Biochemist: What are we starting from?

The target, a bacterial DUF2188 domain-containing protein: MTDKDRHVVPNPNGGWEVKKPGAGRASAHTDTQAQASARAREITANTGGETVVHGRDGRIRQKDTSPKGHDPNPPRDKR

The binder, a nanobody: QVQLVESGGGVVQPGRSLRLSCAASGSISSFNIIGWYRQAPGKQRELVASIVVFLDSTNYADSVKGRFTISRDNSKNTMYLQMNSLKPEDTAVYYCYADNNGDVGPDLNGPGNYWGQGTQVTVSS

Predicted structure:
């Protein structure tokens, strides 16, 4: 778990949150998991981290690797 | 290997409280998830409460929200379940659980999942 990652978790008071590991304050709060997941992917697209979506039991349901691993100028020894 | 040991179970009347403890042989701050499950006779094991440790994010089953509170003391490597306003339907064997699995969809019985032996809670008049 790194500070580049974002986690989508349920909020005990309703809705969903985007949280950074070790942070006390959420990066975002939304009404639905889908909205929180989209927000988290926007953040991790910039940080290079993973978006990790947790179910209502806290278990990981989905992990998305950031697209920042894409090199816009790949080595020319492969097409 | 991680060992988890529950205590605090017992027989109580409806409306009363119990506090369960779970002591871990290792640091509880190193797990991804810690929590409590329960299993009543003839039923599947179900989530009661959990903490996603590195986020300090709590989760509760709907049936226990407002009545049960999960907490932890990292210095004692112990997690707790405060159970208030107990009902007969809360009767079950309660298991503490820890998970250091960092990936999607692991089996609850697979590698990286740790269970205590269980403590019986019986709510009966």
């Amino acid at each position: 778990m790194t500070d580049k990652d974002r986690h989508v978790v349920p909020n005990p008071n309703g809705g969903w949150e985007v949280k950074k590991p070790g942070a006390g304050r959420a990066s975002a709060h939304t009404d639905t998991q889908a909205q929180a997941s989209a927000r988290a992917r926007e953040i991790t697209a910039n940080t290079g981290g993973e978006t990790v979506v947790h179910g209502r039991d806290g278990r990981i349901r989905q992990k998305d690797t950031s697209p920042k691993g894409h090199d816009p100028n790949p080595p020319r020894d492969k097409r | 290997q991680v060992q988890l040991v529950e205590s605090g179970g017992g027989v109580v009347q409806p409306g009363r409280s119990l506090r369960l403890s779970c002591a871990a042989s290792g640091s509880i701050s190193s797990f991804n998830i810690i929590g409590w499950y329960r299993q009543a006779p003839g039923k599947q094991r179900e989530l009661v409460a959990s903490i996603v440790v590195f986020l300090d994010s709590t989760n509760y089953a709907d049936s226990v929200k407002g009545r049960f509170t999960i907490s932890r003391d990292n210095s004692k490597n112990t997690m707790y379940l405060q159970m208030n306003s107990l009902k007969p339907e809360d009767t079950a064997v309660y298991y503490c659980y820890a998970d250091n699995n960092g990936d999607v969809g692991p089996d609850l019985n697979g590698p990286g999942n740790y269970w205590g032996q269980g403590t019986q809670v019986t709510v009966s008049s």

Structural biologist: All structures and binding effects here are computed, with no experimental measurements behind them. Numbering is sequential along each chain. The binder surrounds the target's loop from Arg56 to Ile60, with CDR3 Asp99 forming a salt bridge to target Arg59. In CDR2, Phe54 and Leu55 rest against target His7, while CDR3 Val104 lies along the target strand from Arg61 to Lys63.

Biochemist: What does p.Leu55Phe do?

Structural biologist: The calculation disfavors it. Leucine packs on target His7 and makes a backbone hydrogen bond with Lys19. With phenylalanine no reliable pose emerges, so the cause is unclear. The start remains our reference, the best design so far.

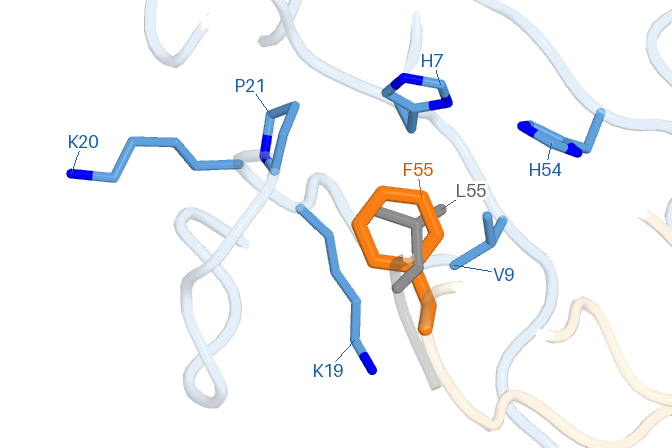
Binder p.Leu55Phe near target His7, Lys19 and Pro21, with the old side chain gray, the new one orange and target residues blue. These views use one predicted model apiece and draw its polar contacts as dashes; the text goes by what most predictions agree on, which may be fewer bonds.

Biochemist: And p.Phe54Val + p.Leu55Glu?

Structural biologist: This variant is disfavored and cannot be placed confidently. Phe54 normally covers target Met1, His7 and Pro21. Shrinking it while charging its neighbor may strip away useful nonpolar contact.

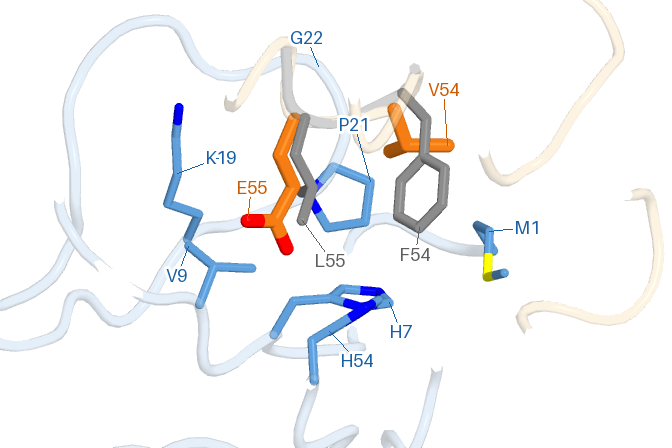
Binder p.Phe54Val + p.Leu55Glu, overlaid on the earlier pose, near target Met1, His7 and Pro21.

Biochemist: What about p.Asn59Tyr + p.Asp99Val?

Structural biologist: The calculation is indifferent, so the reference stays. CDR2 Tyr59 keeps asparagine's contact with target Arg56 and trades Asp57 for Pro10. Val99 gives up the salt bridge, though binder Asn113 now hydrogen-bonds to target Arg59. Gains and losses may cancel.

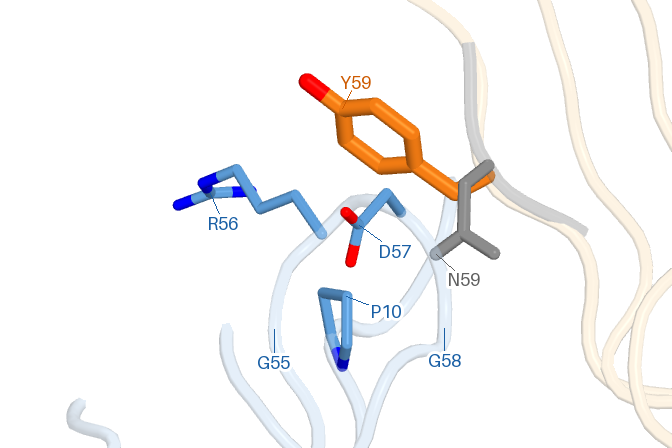
Binder p.Asn59Tyr near target Pro10, Arg56 and Asp57.

Biochemist: How does p.Val52Ile fare?

Structural biologist: It comes out about level and is not kept. This CDR2 valine touches target Gly58. The longer isoleucine also reaches Val9 and His54, without predicted benefit.

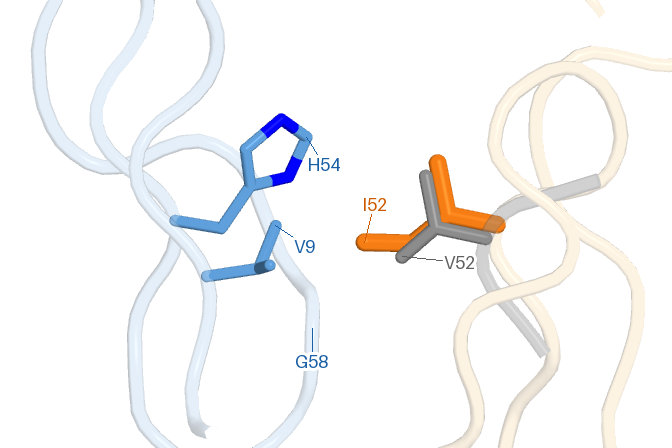
Binder p.Val52Ile near target Val9, His54 and Gly58.

Biochemist: And p.Asn59Arg + p.Asp99Glu?

Structural biologist: That pair is disfavored, with no dependable pose. Arginine puts a positive charge where asparagine touches target Arg56, and glutamate lengthens the acid paired with target Arg59. Either could be responsible.

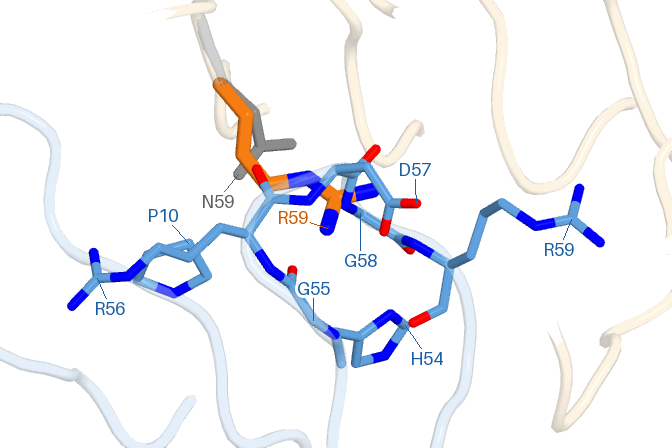
Binder p.Asn59Arg, overlaid on the earlier pose, near target Arg56 and Asp57.

Biochemist: What happens with p.Ile33Ala?

Structural biologist: The calculation strongly favors it, making it the reference. In CDR1, isoleucine presses on target Gly58 and Arg59, whereas alanine touches only Gly58. Binder Asn32 gains a hydrogen bond to the Gly58 backbone, framework Tyr37 gains one to target Asp57, and Leu47 reaches target Arg56. Binder Ser50 and Phe54 lose hydrogen bonds to the backbone of target Asp57 and Gly22, respectively. Removing bulk probably lets the target loop settle more comfortably.

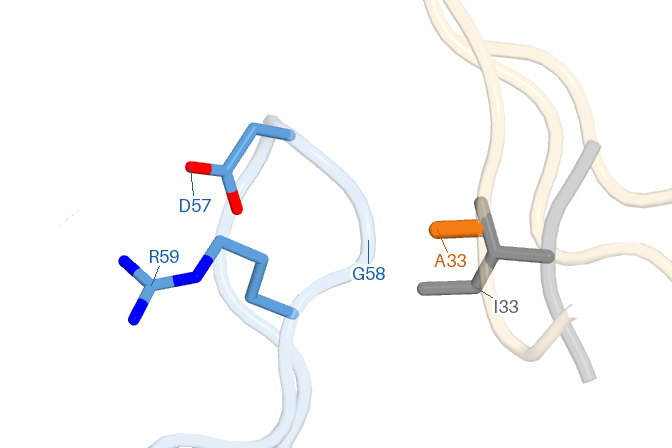
Binder p.Ile33Ala near target Asp57, Gly58 and Arg59.

Biochemist: On that background, what about p.Leu55Phe + p.Gly105Asn?

Structural biologist: This variant is favored and becomes the reference. Leu55 touches only target His7, but the ring also covers Lys19 and Pro21. In CDR3, Gly105 merely grazes the target, while Asn105 packs on target Arg59 and makes backbone hydrogen bonds with Arg59 and Ile60. Phenylalanine alone was disfavored earlier, so the difference could lie in Asn105, the Ala33 background or both.

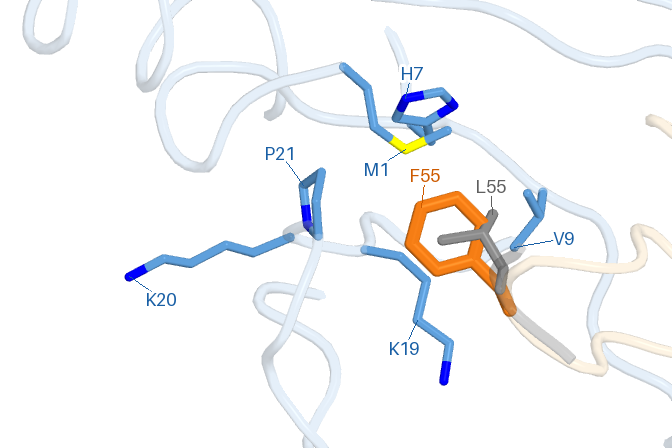
Binder p.Leu55Phe near target His7, Lys19 and Pro21.

Biochemist: What does p.Val52Ile do in this setting?

Structural biologist: Again the calculation shows no real preference, and valine stays. It already touches target Val9 and His54. Isoleucine adds Gly58, while binder Asn32 loses touch with target Ile60.

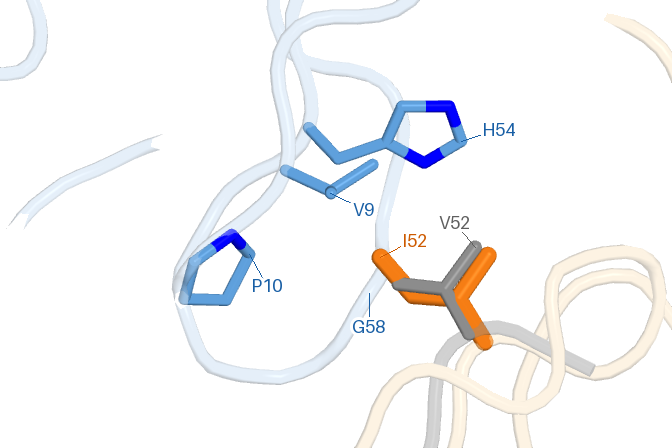
Binder p.Val52Ile near target Val9, His54 and Gly58.

Biochemist: How about p.Asn32Glu + p.Val104Tyr?

Structural biologist: They are strongly disfavored together, leaving no trustworthy pose. Glutamate cannot normally donate a side-chain hydrogen bond to the target's Gly58 backbone as asparagine can, and tyrosine may crowd the target strand where valine fits. Their effects cannot be separated.

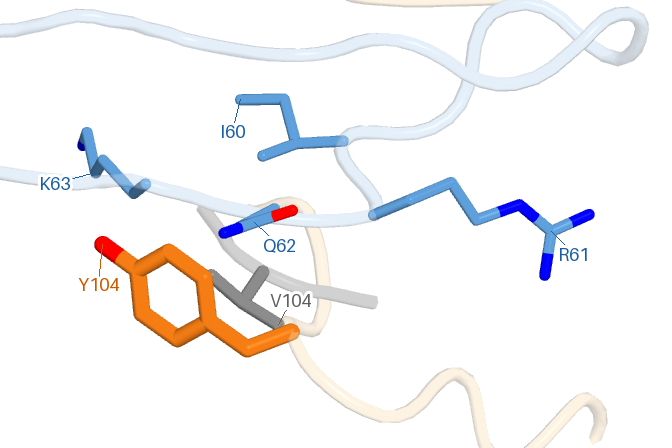
Binder p.Val104Tyr near target Arg61, Gln62 and Lys63.

Biochemist: And p.Asn32Tyr + p.Ser50Trp?

Structural biologist: The calculation heavily disfavors these, and the pose is uncertain. In the reference, Asn32 and CDR2 Ser50 hydrogen-bond to the backbone of target Gly58 and Arg56, respectively. Large rings plausibly leave that loop too little room.

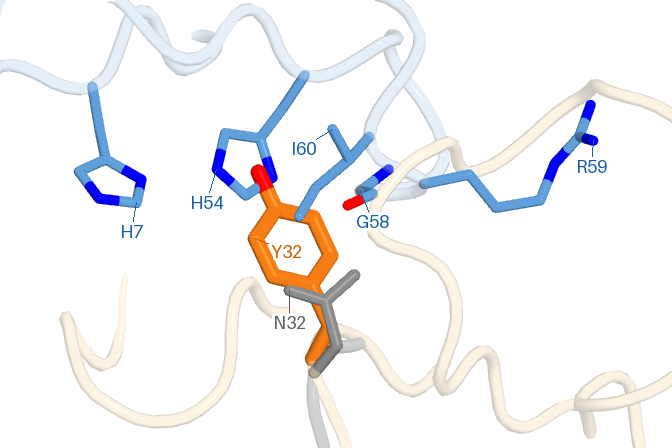
Binder p.Asn32Tyr, overlaid on the earlier pose, near target Gly58 and Ile60.

Biochemist: What comes of p.Phe54Ile + p.Leu108Glu?

Structural biologist: The variant is disfavored. Ile54 gives up the ring's contacts with target Met1 and Pro21 and only brushes His7. CDR3 Leu108 packs on target Arg59, but glutamate hardly meets it, despite the opposite charge. Lost packing at either site could explain this.

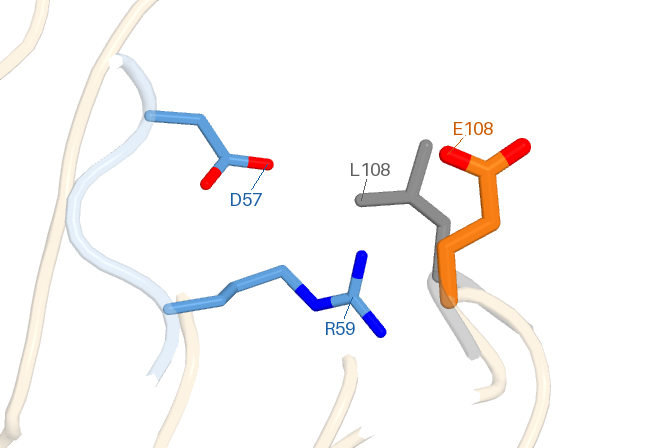
Binder p.Leu108Glu near target Asp57 and Arg59.

Biochemist: What about p.Asp103Lys + p.Pro106Asp?

Structural biologist: The calculation favors this pair, and the reference takes both. In CDR3, Lys103 abandons aspartate's salt bridge with target Lys63 and just grazes Ile60. Asp106 exchanges proline's backbone hydrogen bond with target Arg59 for a salt bridge to Arg76. Binder Gly102 also gains a backbone hydrogen bond with target Lys63. The relocated acid may be better placed, but neither edit is tested alone.

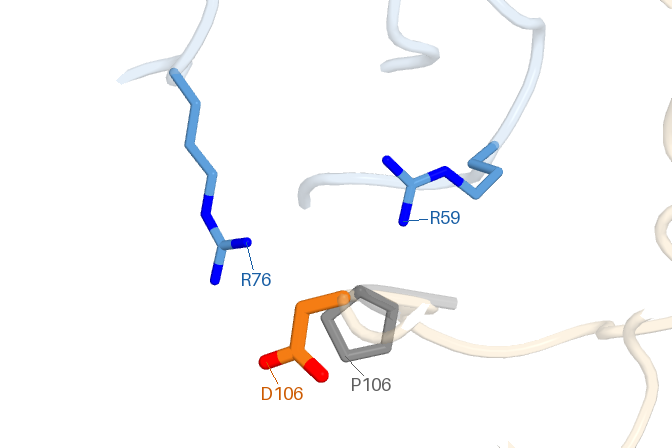
Binder p.Pro106Asp near target Arg59 and Arg76.

Biochemist: And p.Ser50Ile?

Structural biologist: It is sharply disfavored. Isoleucine still touches target Asp57 but loses serine's hydrogen bond to the Arg56 backbone. Binder Leu47 and Asp99 also part from target Arg56 and Arg59, respectively, suggesting that the bulk displaces the loop.

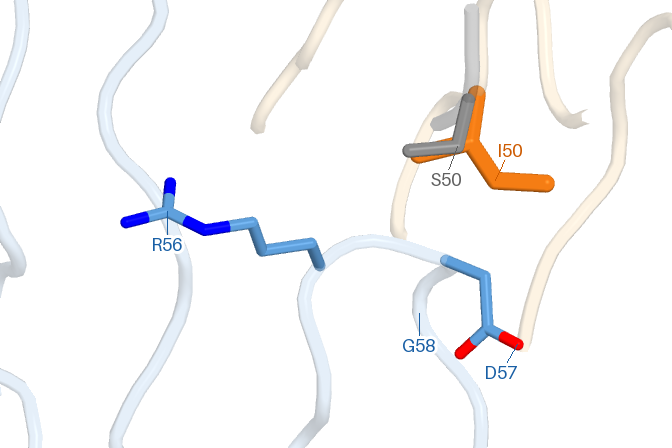
Binder p.Ser50Ile near target Arg56, Asp57 and Gly58.

Biochemist: How does p.Phe55Leu + p.Thr58Ser compare?

Structural biologist: It is disfavored against the reference. Leucine keeps target His7 but drops Lys19 and Pro21, and binder Val52 and Ser57 slip off target Val9. CDR2 position 58 only skims target Pro12 with either side chain, so losing the ring is the likelier cause, though unproven.

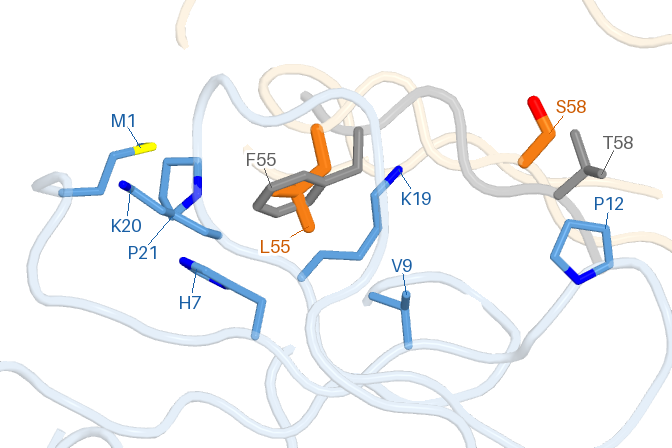
Binder p.Phe55Leu + p.Thr58Ser near target His7, Pro12, Lys19 and Pro21.

Biochemist: What does p.Asp99Thr do?

Structural biologist: The calculation disfavors it by a wide margin. Aspartate now packs on target Arg59 without a defined salt bridge. Threonine scarcely touches it, and binder Asn32 loses its hydrogen bond to target Gly58. Charge may still help, but valine was tolerated alongside Tyr59 earlier, so any need for an acid seems to depend on context.

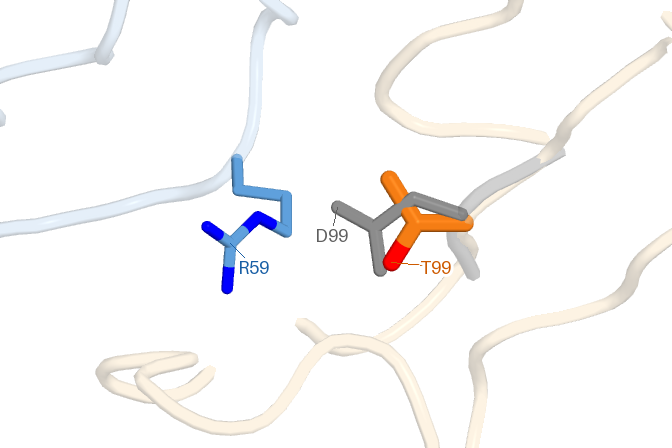
Binder p.Asp99Thr near target Arg59.

Biochemist: And p.Ser50Met?

Structural biologist: This is strongly disfavored too. Methionine retains contact with target Asp57 but loses the hydrogen bond to Arg56, while binder Leu47 and Tyr97 come away from target Arg56 and Arg59, respectively. Even a flexible side chain apparently cannot replace the small hydroxyl.

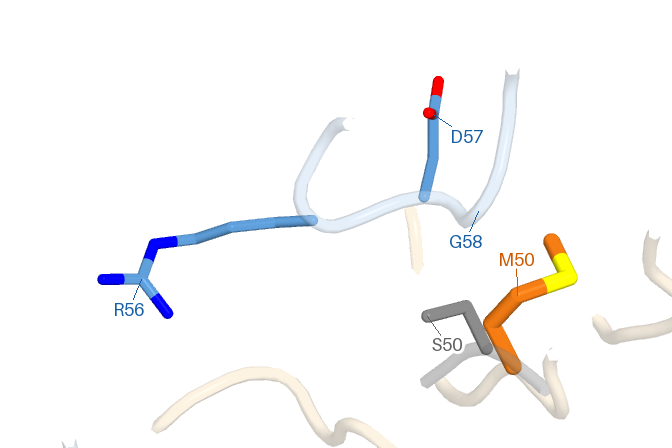
Binder p.Ser50Met near target Arg56, Asp57 and Gly58.

Biochemist: Which design is best overall?

Structural biologist: The one carrying p.Ile33Ala + p.Leu55Phe + p.Asp103Lys + p.Gly105Asn + p.Pro106Asp. The calculation strongly favors it over the start and models its interface confidently.

Its sequence: QVQLVESGGGVVQPGRSLRLSCAASGSISSFNAIGWYRQAPGKQRELVASIVVFFDSTNYADSVKGRFTISRDNSKNTMYLQMNSLKPEDTAVYYCYADNNGKVNDDLNGPGNYWGQGTQVTVSS

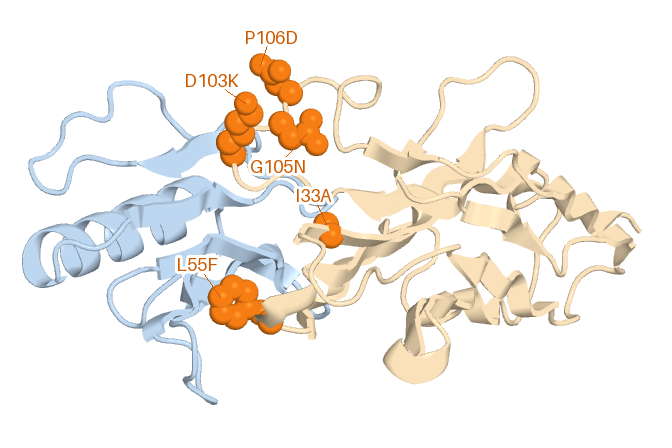
The whole final complex, with the target pale blue, the binder pale orange and side chains that differ from the start as orange spheres.

Biochemist: So what does this target want from a binder?

Structural biologist: Above all, the predictions favor room and hydrogen bonds for its loop from Arg56 to Ile60. That means a small Ala33 against target Gly58, Ser50 and Asn32 bonding to the loop's backbone, and Tyr37 bonding to target Asp57. Binder Tyr97, Asp99, Asn105 and Leu108 surround target Arg59.

Less certainly, because the evidence comes mostly from paired edits, they favor aromatic rings at binder positions 54 and 55 over target Met1, His7, Lys19 and Pro21, a compact Val104 along the target strand, and an acid at binder position 106 facing target Arg76. Binder position 52 accepts valine or isoleucine.

In this setting, the predictions argue against bulk at binder positions 33 and 50, threonine at 99, and probably replacing Asn32 or shrinking Phe54. Extra contact alone does not reliably improve predicted binding.